Interviewer: What is the target?

Designer: A MarR family winged helix-turn-helix transcriptional regulator from Ezakiella, possibly just one domain of it. The binder is a nanobody.

Interviewer: The target sequence is: MNEEITKTVVSMHHMIAHIDSKIEVIAKRFGVTLSQYFVLEALHNNGELAVNELQEEILDSNAAISLVIKNLEKHKLISRRLDDEDRRKNLLSLTDFGRDVIERAYPKVLEMYEEELQVYSPEEIQTLKKLIAKYERA

The starting nanobody is: QVQLVESGGGLVQPRGSLRLSCAASGFTVDDYFSSWYRQAPGKEREMVSTILPNTDDTNYSDSVKGRFTISRDNAKNTVYLHMNSLKPEDTAVYYCNADYGNEDPWGQGTQVTVSS

Co-folded model of the target and the binder:
């Protein structure tokens, strides 16, 4: 029982690490790091976000987000503005340049997800989705 | 030792052309963002152009778009700025920069002067 649970958790870590390594390869072809890709992806999917909201949306590291944002701003892939209602709150959004990058990279990442998960039947994917949702509700 | 060396600046006539070079040593320039910045007397340093690693994707400030071209020669580990249709407003010290690791190396700059 305990060994089976431990092996399952370790296997989930390996699966995610493998998927992330493939995202990193794709992201590099579009000139960005894995962490930069995740920031662009979060802004692409959610629109404008405050820095703390971006941290919650990112699928990866929480340690270096400020450096990733600084670099993306420096190269004009994202921009920053003050919130109209809370002038201490900075909102981040994609520039046209950043949007062009993520709009080309994102479909390739989605194609990779489909290829990687082809080992599962549609029914198995639905079962996995239900099991994950059960954990998220606990 | 990580180093960036700019060259190619000089005095040029209006509507003339100039090519700046940024030779990198100690790292592979294609692995990182590379940018050109400029600083005119009494002004803040401003971004002119950037080129993304591993691609031909480039970005330009509005003031130089259509006139300047950034490029990279991986065999020479060098980034270029080809400047056309130069104006007196382009007079500045030009700096190259790369986002290498946690370091953020800059060159010492090269002066471009467009006669008025």
């Amino acid at each position: 029982m305990n060994e089976e649970i431990t092996k399952t958790v370790v296997s989930m870590h390996h699966m995610i690490a493998h998927i992330d390594s493939k995202i990193e390869v794709i992201a590099k072809r579009f000139g960005v790091t894995l962490s930069q890709y995740f920031v662009l992806e979060a802004l692409h999917n959610n629109g404008e976000l405050a820095v703390n909201e971006l941290q919650e949306e990112i699928l990866d590291s929480n340690a270096a987000i400020s450096l990733v944002i600084k670099n993306l701003e420096k190269h004009k892939l994202i921009s920053r503005r003050l919130d109209d209602e809370d002038r201490r709150k900075n909102l981040l959004s994609l520039t046209d340049f950043g949007r062009d990058v993520i709009e080309r990279a994102y479909p390739k990442v989605l194609e990779m997800y489909e290829e990687e998960l082809q080992v599962y039947s549609p029914e198995e994917i639905q079962t996995l989705k239900k099991l994950i949702a059960k954990y998220e509700r606990a | 030792q990580v180093q960036l060396v700019e060259s190619g600046g000089g005095l040029v006539q209006p509507r003339g052309s100039l090519r700046l070079s940024c030779a990198a040593s100690g790292f592979t320039v294609d692995d990182y963002f590379s940018s050109w910045y400029r600083q005119a007397p009494g002004k803040e340093r401003e971004m002119v152009s950037t080129i993304l690693p591993n691609t031909d994707d480039t970005n330009y400030s509005d003031s130089v778009k259509g006139r300047f071209t950034i490029s990279r020669d991986n065999a020479k580990n060098t980034v270029y700025l080809h400047m056309n249709s130069l104006k007196p407003e382009d007079t500045a010290v030009y700096y190259c920069n790369a986002d290498y690791g946690n370091e953020d190396p800059w060159g010492q700059g090269t002066q471009v002067t467009v006669s008025s």

Where is the site?

Designer: Numbering sequentially along each chain, it spans the target's Lys28 to Gln36, Leu67 to Leu77 and Phe97 to Arg104, mostly helix, with positive charges around nonpolar side chains. All structures and binding effects here come from computation, not measurement.

Interviewer: What does changing the binder's Leu52 to Asp do, in CDR2?

Designer: It is predicted to impair binding. Leucine rests against the target's Gly31 and Phe97, and the mutant has no reliable placement. A charge probably suits that nonpolar surface poorly.

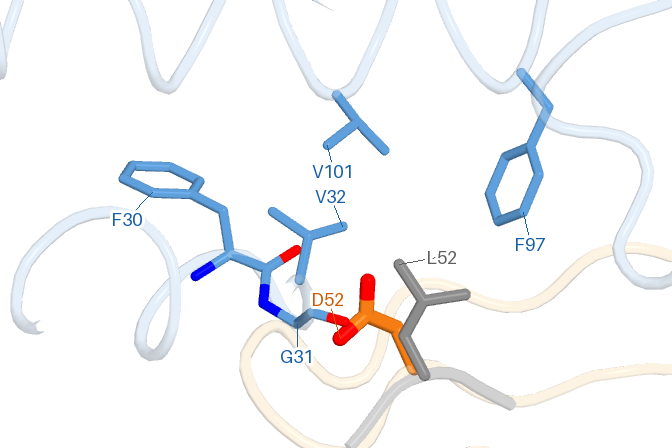
Leu52 to Asp, overlaid on the earlier pose near target Gly31 and Phe97, with the old side chain gray, the new orange and target residues blue. Each close-up shows one of several predicted models, with close polar atoms joined by dashes; only those that persist from model to model count as bonds in the text.

Interviewer: And Thr55 to His, in the same loop?

Designer: Predicted affinity falls. Threonine touches the target's Phe30, while the mutant's position is uncertain. A ring may fit less well here than a compact, branched side chain.

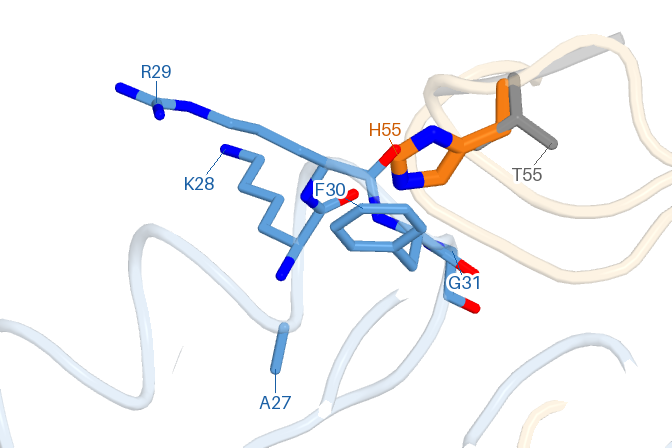
Thr55 to His, overlaid on the earlier pose near target Arg29 and Phe30.

Interviewer: What about Ala98 to Gly, in CDR3?

Designer: A predicted gain, making this the best design so far. Alanine has no consistent target contact, and glycine only grazes the target's Lys74. The binder's Phe33 also picks up the target's Gln36. These small changes hardly explain the gain, though a more flexible backbone might help the loop settle.

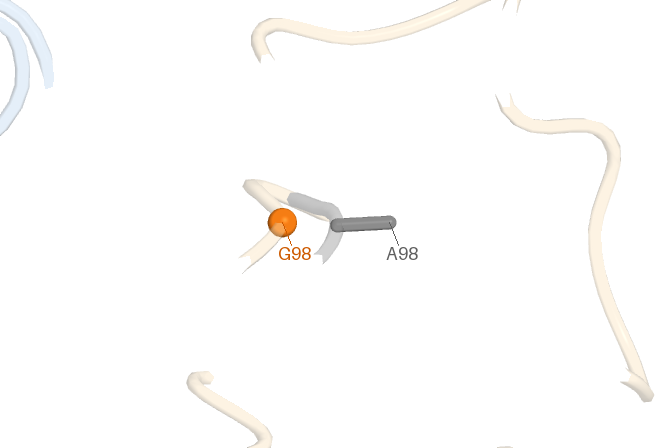
Ala98 to Gly, with no target residue near enough to draw.

Interviewer: Suppose Ser35 to Tyr in CDR1 comes with Thr55 to Tyr and Asn59 to Ile in CDR2?

Designer: That mutant is predicted to bind far worse. The original residues hydrogen-bond to the target's His75, touch Phe30 and touch Phe97, respectively. No dependable complex emerges afterward. Crowding is plausible, but no single substitution can be blamed.

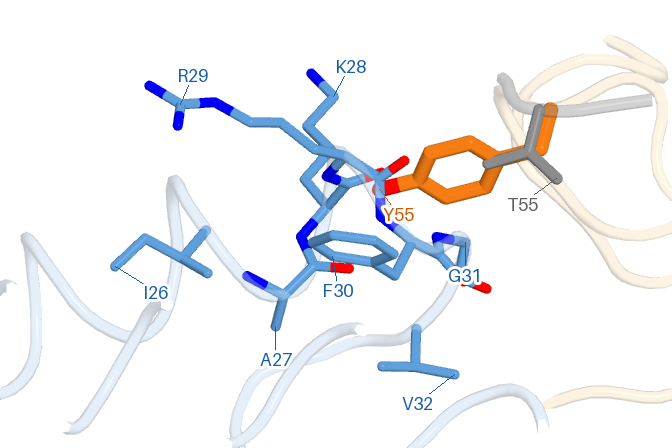
Thr55 to Tyr, overlaid on the earlier pose near target Arg29, Phe30 and Gly31.

Interviewer: How does Phe33 to Gln fare, in CDR1?

Designer: Predicted affinity rises, and the substitution is carried forward. Phenylalanine lies against the target's Gln36, Leu72, His75 and Leu77. Glutamine keeps the His75 contact and hydrogen-bonds to Gln36 and the Gly31 backbone, suggesting that its amide satisfies polar groups a ring can only cover. Elsewhere, the binder's Thr50 reaches the target's Phe97, its Asn54 stops leaning on Lys28, and its Asp57 comes near the target's like-charged Asp100.

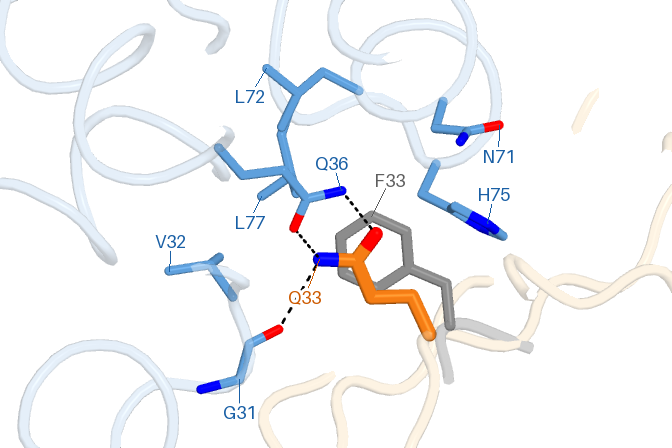
Phe33 to Gln, with target Gly31, Gln36, His75 and Leu77.

Interviewer: And Pro53 to Tyr, in CDR2?

Designer: A predicted loss. Proline touches the target's Gly31. Tyrosine extends that to Lys28, Val32 and Thr33, hydrogen-bonding to the backbone of the latter two. However, the binder's Thr55 leaves the target's Phe30, and its Asp99 loses a hydrogen bond to Asn71. Local additions may come at the expense of the wider fit.

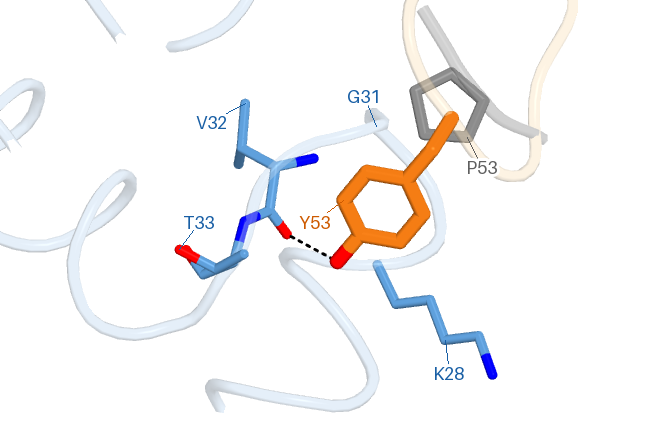
Pro53 to Tyr, with target Lys28, Gly31, Val32 and Thr33.

Interviewer: What happens with Asn102 to Val, in CDR3?

Designer: Predicted affinity falls sharply. Asparagine sits against the target's Leu67, and the mutant cannot be placed with confidence. Valine would seem a natural partner for leucine, so that contact offers no explanation. Asparagine may instead support the loop's shape.

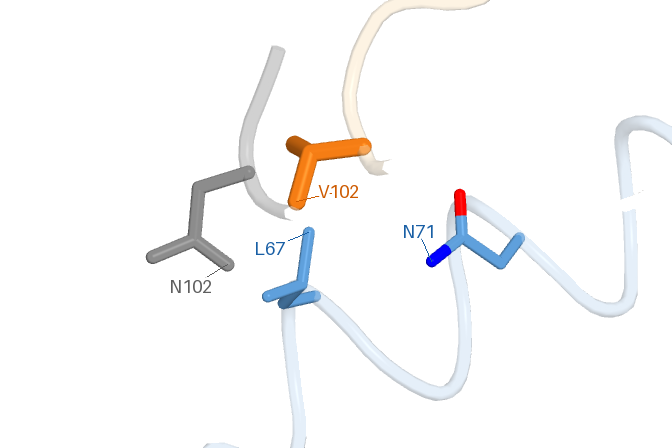
Asn102 to Val, with target Leu67 and Asn71.

Interviewer: Back in CDR1, what about Gln33 to Leu?

Designer: A large predicted loss. Leucine touches the target's His75 and Leu77 but cannot keep the hydrogen bonds to Gly31 and Gln36, and the binder's Thr50 comes away from His75. Glutamine outperforms both leucine and phenylalanine, which points to hydrogen bonding as the need here.

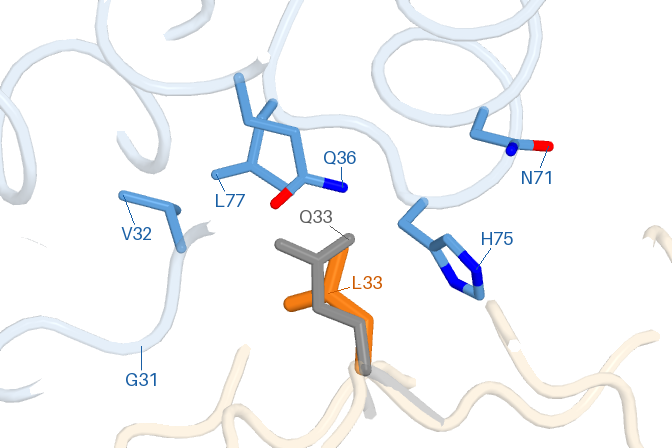
Gln33 to Leu, with target Gly31, Gln36, His75 and Leu77.

Interviewer: Take Pro53 to Leu and Asn54 to Tyr in CDR2, with Asp104 to Arg in CDR3.

Designer: Together they are predicted to impair binding severely. Beforehand, proline touches the target's Gly31, asparagine hydrogen-bonds to the Lys28 backbone, and aspartate forms salt bridges with Lys70 and Lys74. The mutant's pose is unresolved. Arginine facing lysines could be repulsive, but its effect is not isolated.

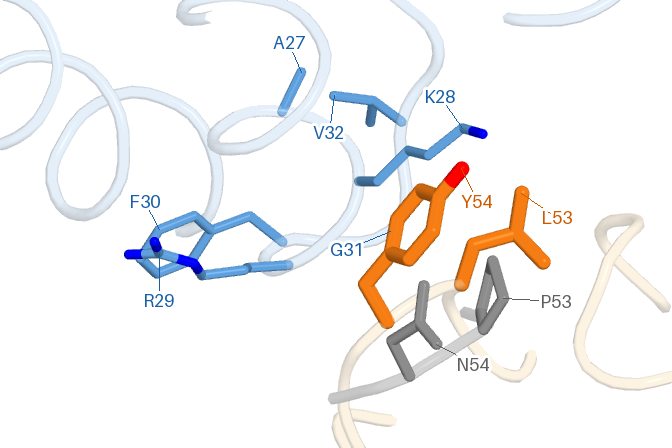
Pro53 to Leu and Asn54 to Tyr, overlaid on the earlier pose near target Lys28 and Gly31.

Interviewer: And Gly101 to Ile, in CDR3?

Designer: It is predicted to bind much worse. Glycine only brushes the target's Leu67 and Asn71, and the mutant finds no convincing arrangement. Such light contacts explain little; perhaps the loop cannot accommodate a bulky side chain branched so near the backbone.

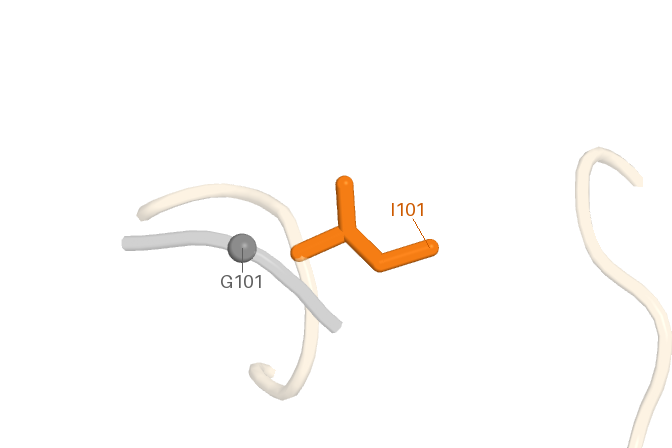
Gly101 to Ile, overlaid on the earlier pose, with no target residue near enough to draw.

Interviewer: What about Thr55 to Ile and Asp56 to Gly in CDR2, plus Asn97 to Ser in CDR3?

Designer: They are predicted to improve binding, and all are kept. Isoleucine retains the contact with the target's Phe30, adds one with Arg29, and forms a backbone-to-backbone hydrogen bond with that arginine. Position 56 has no lasting contact either way. Serine preserves the hydrogen bond to the target's Lys74, without resting against it as asparagine does. Isoleucine's larger nonpolar surface may help, but the credit belongs to the group.

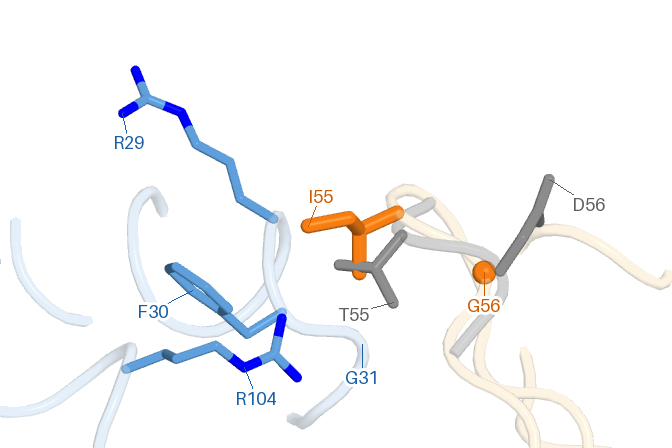
Thr55 to Ile and Asp56 to Gly, with target Arg29, Phe30 and Arg104.

Interviewer: How about Asp99 to Tyr, in CDR3?

Designer: Predicted affinity falls steeply. In the best design so far, aspartate touches the target's Asn71 and hydrogen-bonds to His75. With tyrosine, the binding arrangement is uncertain. The ring is probably too large for this polar spot.

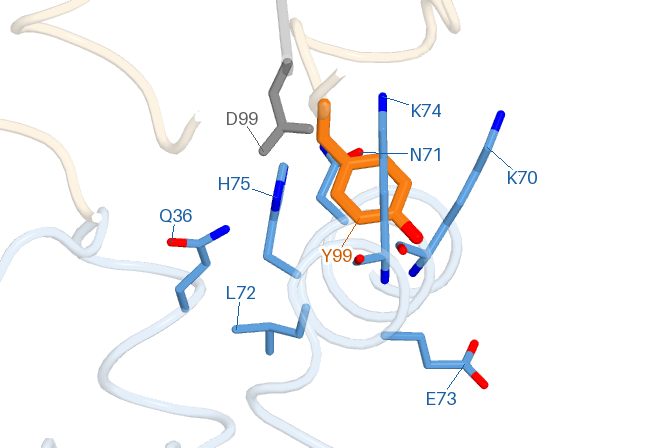
Asp99 to Tyr, overlaid on the earlier pose near target Asn71, Lys74 and His75.

Interviewer: And Asp57 to Gly in CDR2, with Asp99 to Ser and Gly101 to Asp in CDR3?

Designer: A predicted gain, so this becomes the best design so far. Glycine at 57 gives up a salt bridge with the target's Arg104 and most contact with Phe97, but removes the charge near Asp100. The backbones of the binder's Ile55 and Gly56 now hydrogen-bond to Arg104. Ser99 hydrogen-bonds to the target's Asn71 as well as His75, while Asp101 only skims Leu67 and Asn71. Less repulsion and new hydrogen bonds could both contribute, though their shares are unknown.

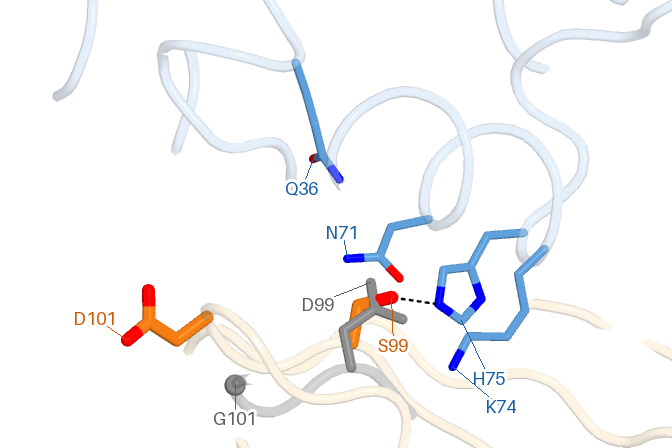
Asp99 to Ser and Gly101 to Asp, with target Asn71, Lys74 and His75.

Interviewer: What comes of Thr50 to Leu and Ile55 to Tyr in CDR2, with Gly98 to Asp in CDR3?

Designer: The mutant is predicted to bind far worse. Threonine touches the target's His75 and Phe97, isoleucine engages Arg29, Phe30 and Arg104, and glycine's backbone hydrogen-bonds to Lys74. No trustworthy pose remains. Every substitution adds bulk, so any might disturb the fit.

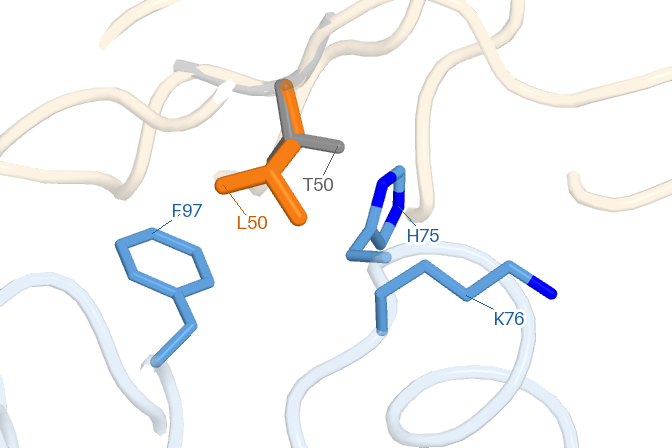
Thr50 to Leu, overlaid on the earlier pose near target His75, Lys76 and Phe97.

Interviewer: And Leu52 to Phe, in CDR2?

Designer: A large predicted loss. Leucine now nestles against the target's Leu77 and Phe97, whereas the mutant has no well-defined placement. Since aspartate also fares worse, this position seems to need both nonpolar character and a particular size.

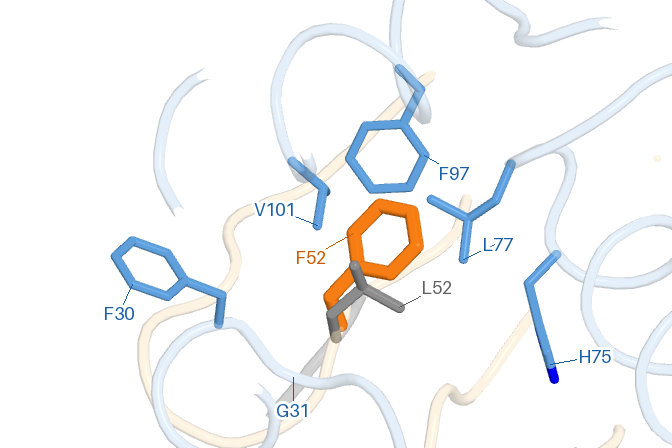
Leu52 to Phe, overlaid on the earlier pose near target Leu77 and Phe97.

Interviewer: Which design comes out best overall?

Designer: The one carrying Phe33 to Gln, Thr55 to Ile, Asp56 to Gly, Asp57 to Gly, Asn97 to Ser, Ala98 to Gly, Asp99 to Ser and Gly101 to Asp. It is predicted to bind far better than the start, with a confidently modelled interface.

Its sequence is: QVQLVESGGGLVQPRGSLRLSCAASGFTVDDYQSSWYRQAPGKEREMVSTILPNIGGTNYSDSVKGRFTISRDNAKNTVYLHMNSLKPEDTAVYYCSGSYDNEDPWGQGTQVTVSS

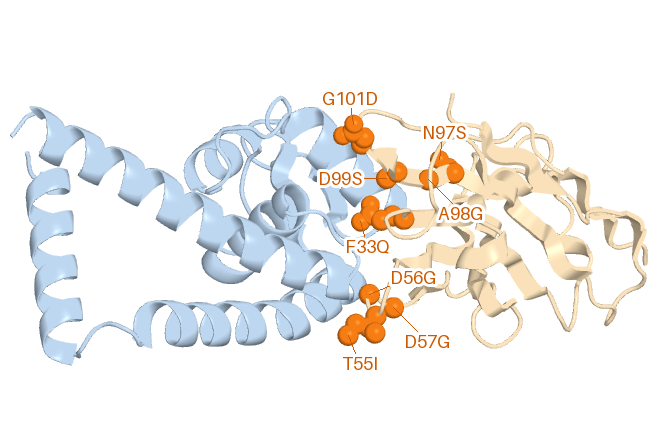
The final complex, with the target pale blue, the binder pale orange and side chains that differ from the start as orange spheres.

Interviewer: So what does this target want from a binder?

Designer: The predictions favor glutamine at binder position 33, hydrogen-bonding to the target's Gly31 and Gln36. In CDR2 they favor moderate nonpolar side chains, Leu52 against Leu77 and Phe97, and Ile55 against Arg29 and Phe30, with Pro53 retained and the loop's backbone meeting Arg104.

The target's Asn71, Lys74 and His75 appear to suit small hydrogen-bonding partners: the binder's Ser35, Ser97, Ser99 and the backbone of Gly98. Binder Asp31 pairs with target Lys28, and Asp104 with Lys70 and Lys74. Support for Ile55, the glycines at 56 and 57, and the new serines comes only from combined substitutions.

The predictions argue against aromatic rings at binder positions 52, 53, 55 and 99, aspartate at 52, nonpolar residues at 33, isoleucine at 101 and valine at 102. Overall, they favor compact side chains with well-placed hydrogen bonds over added bulk.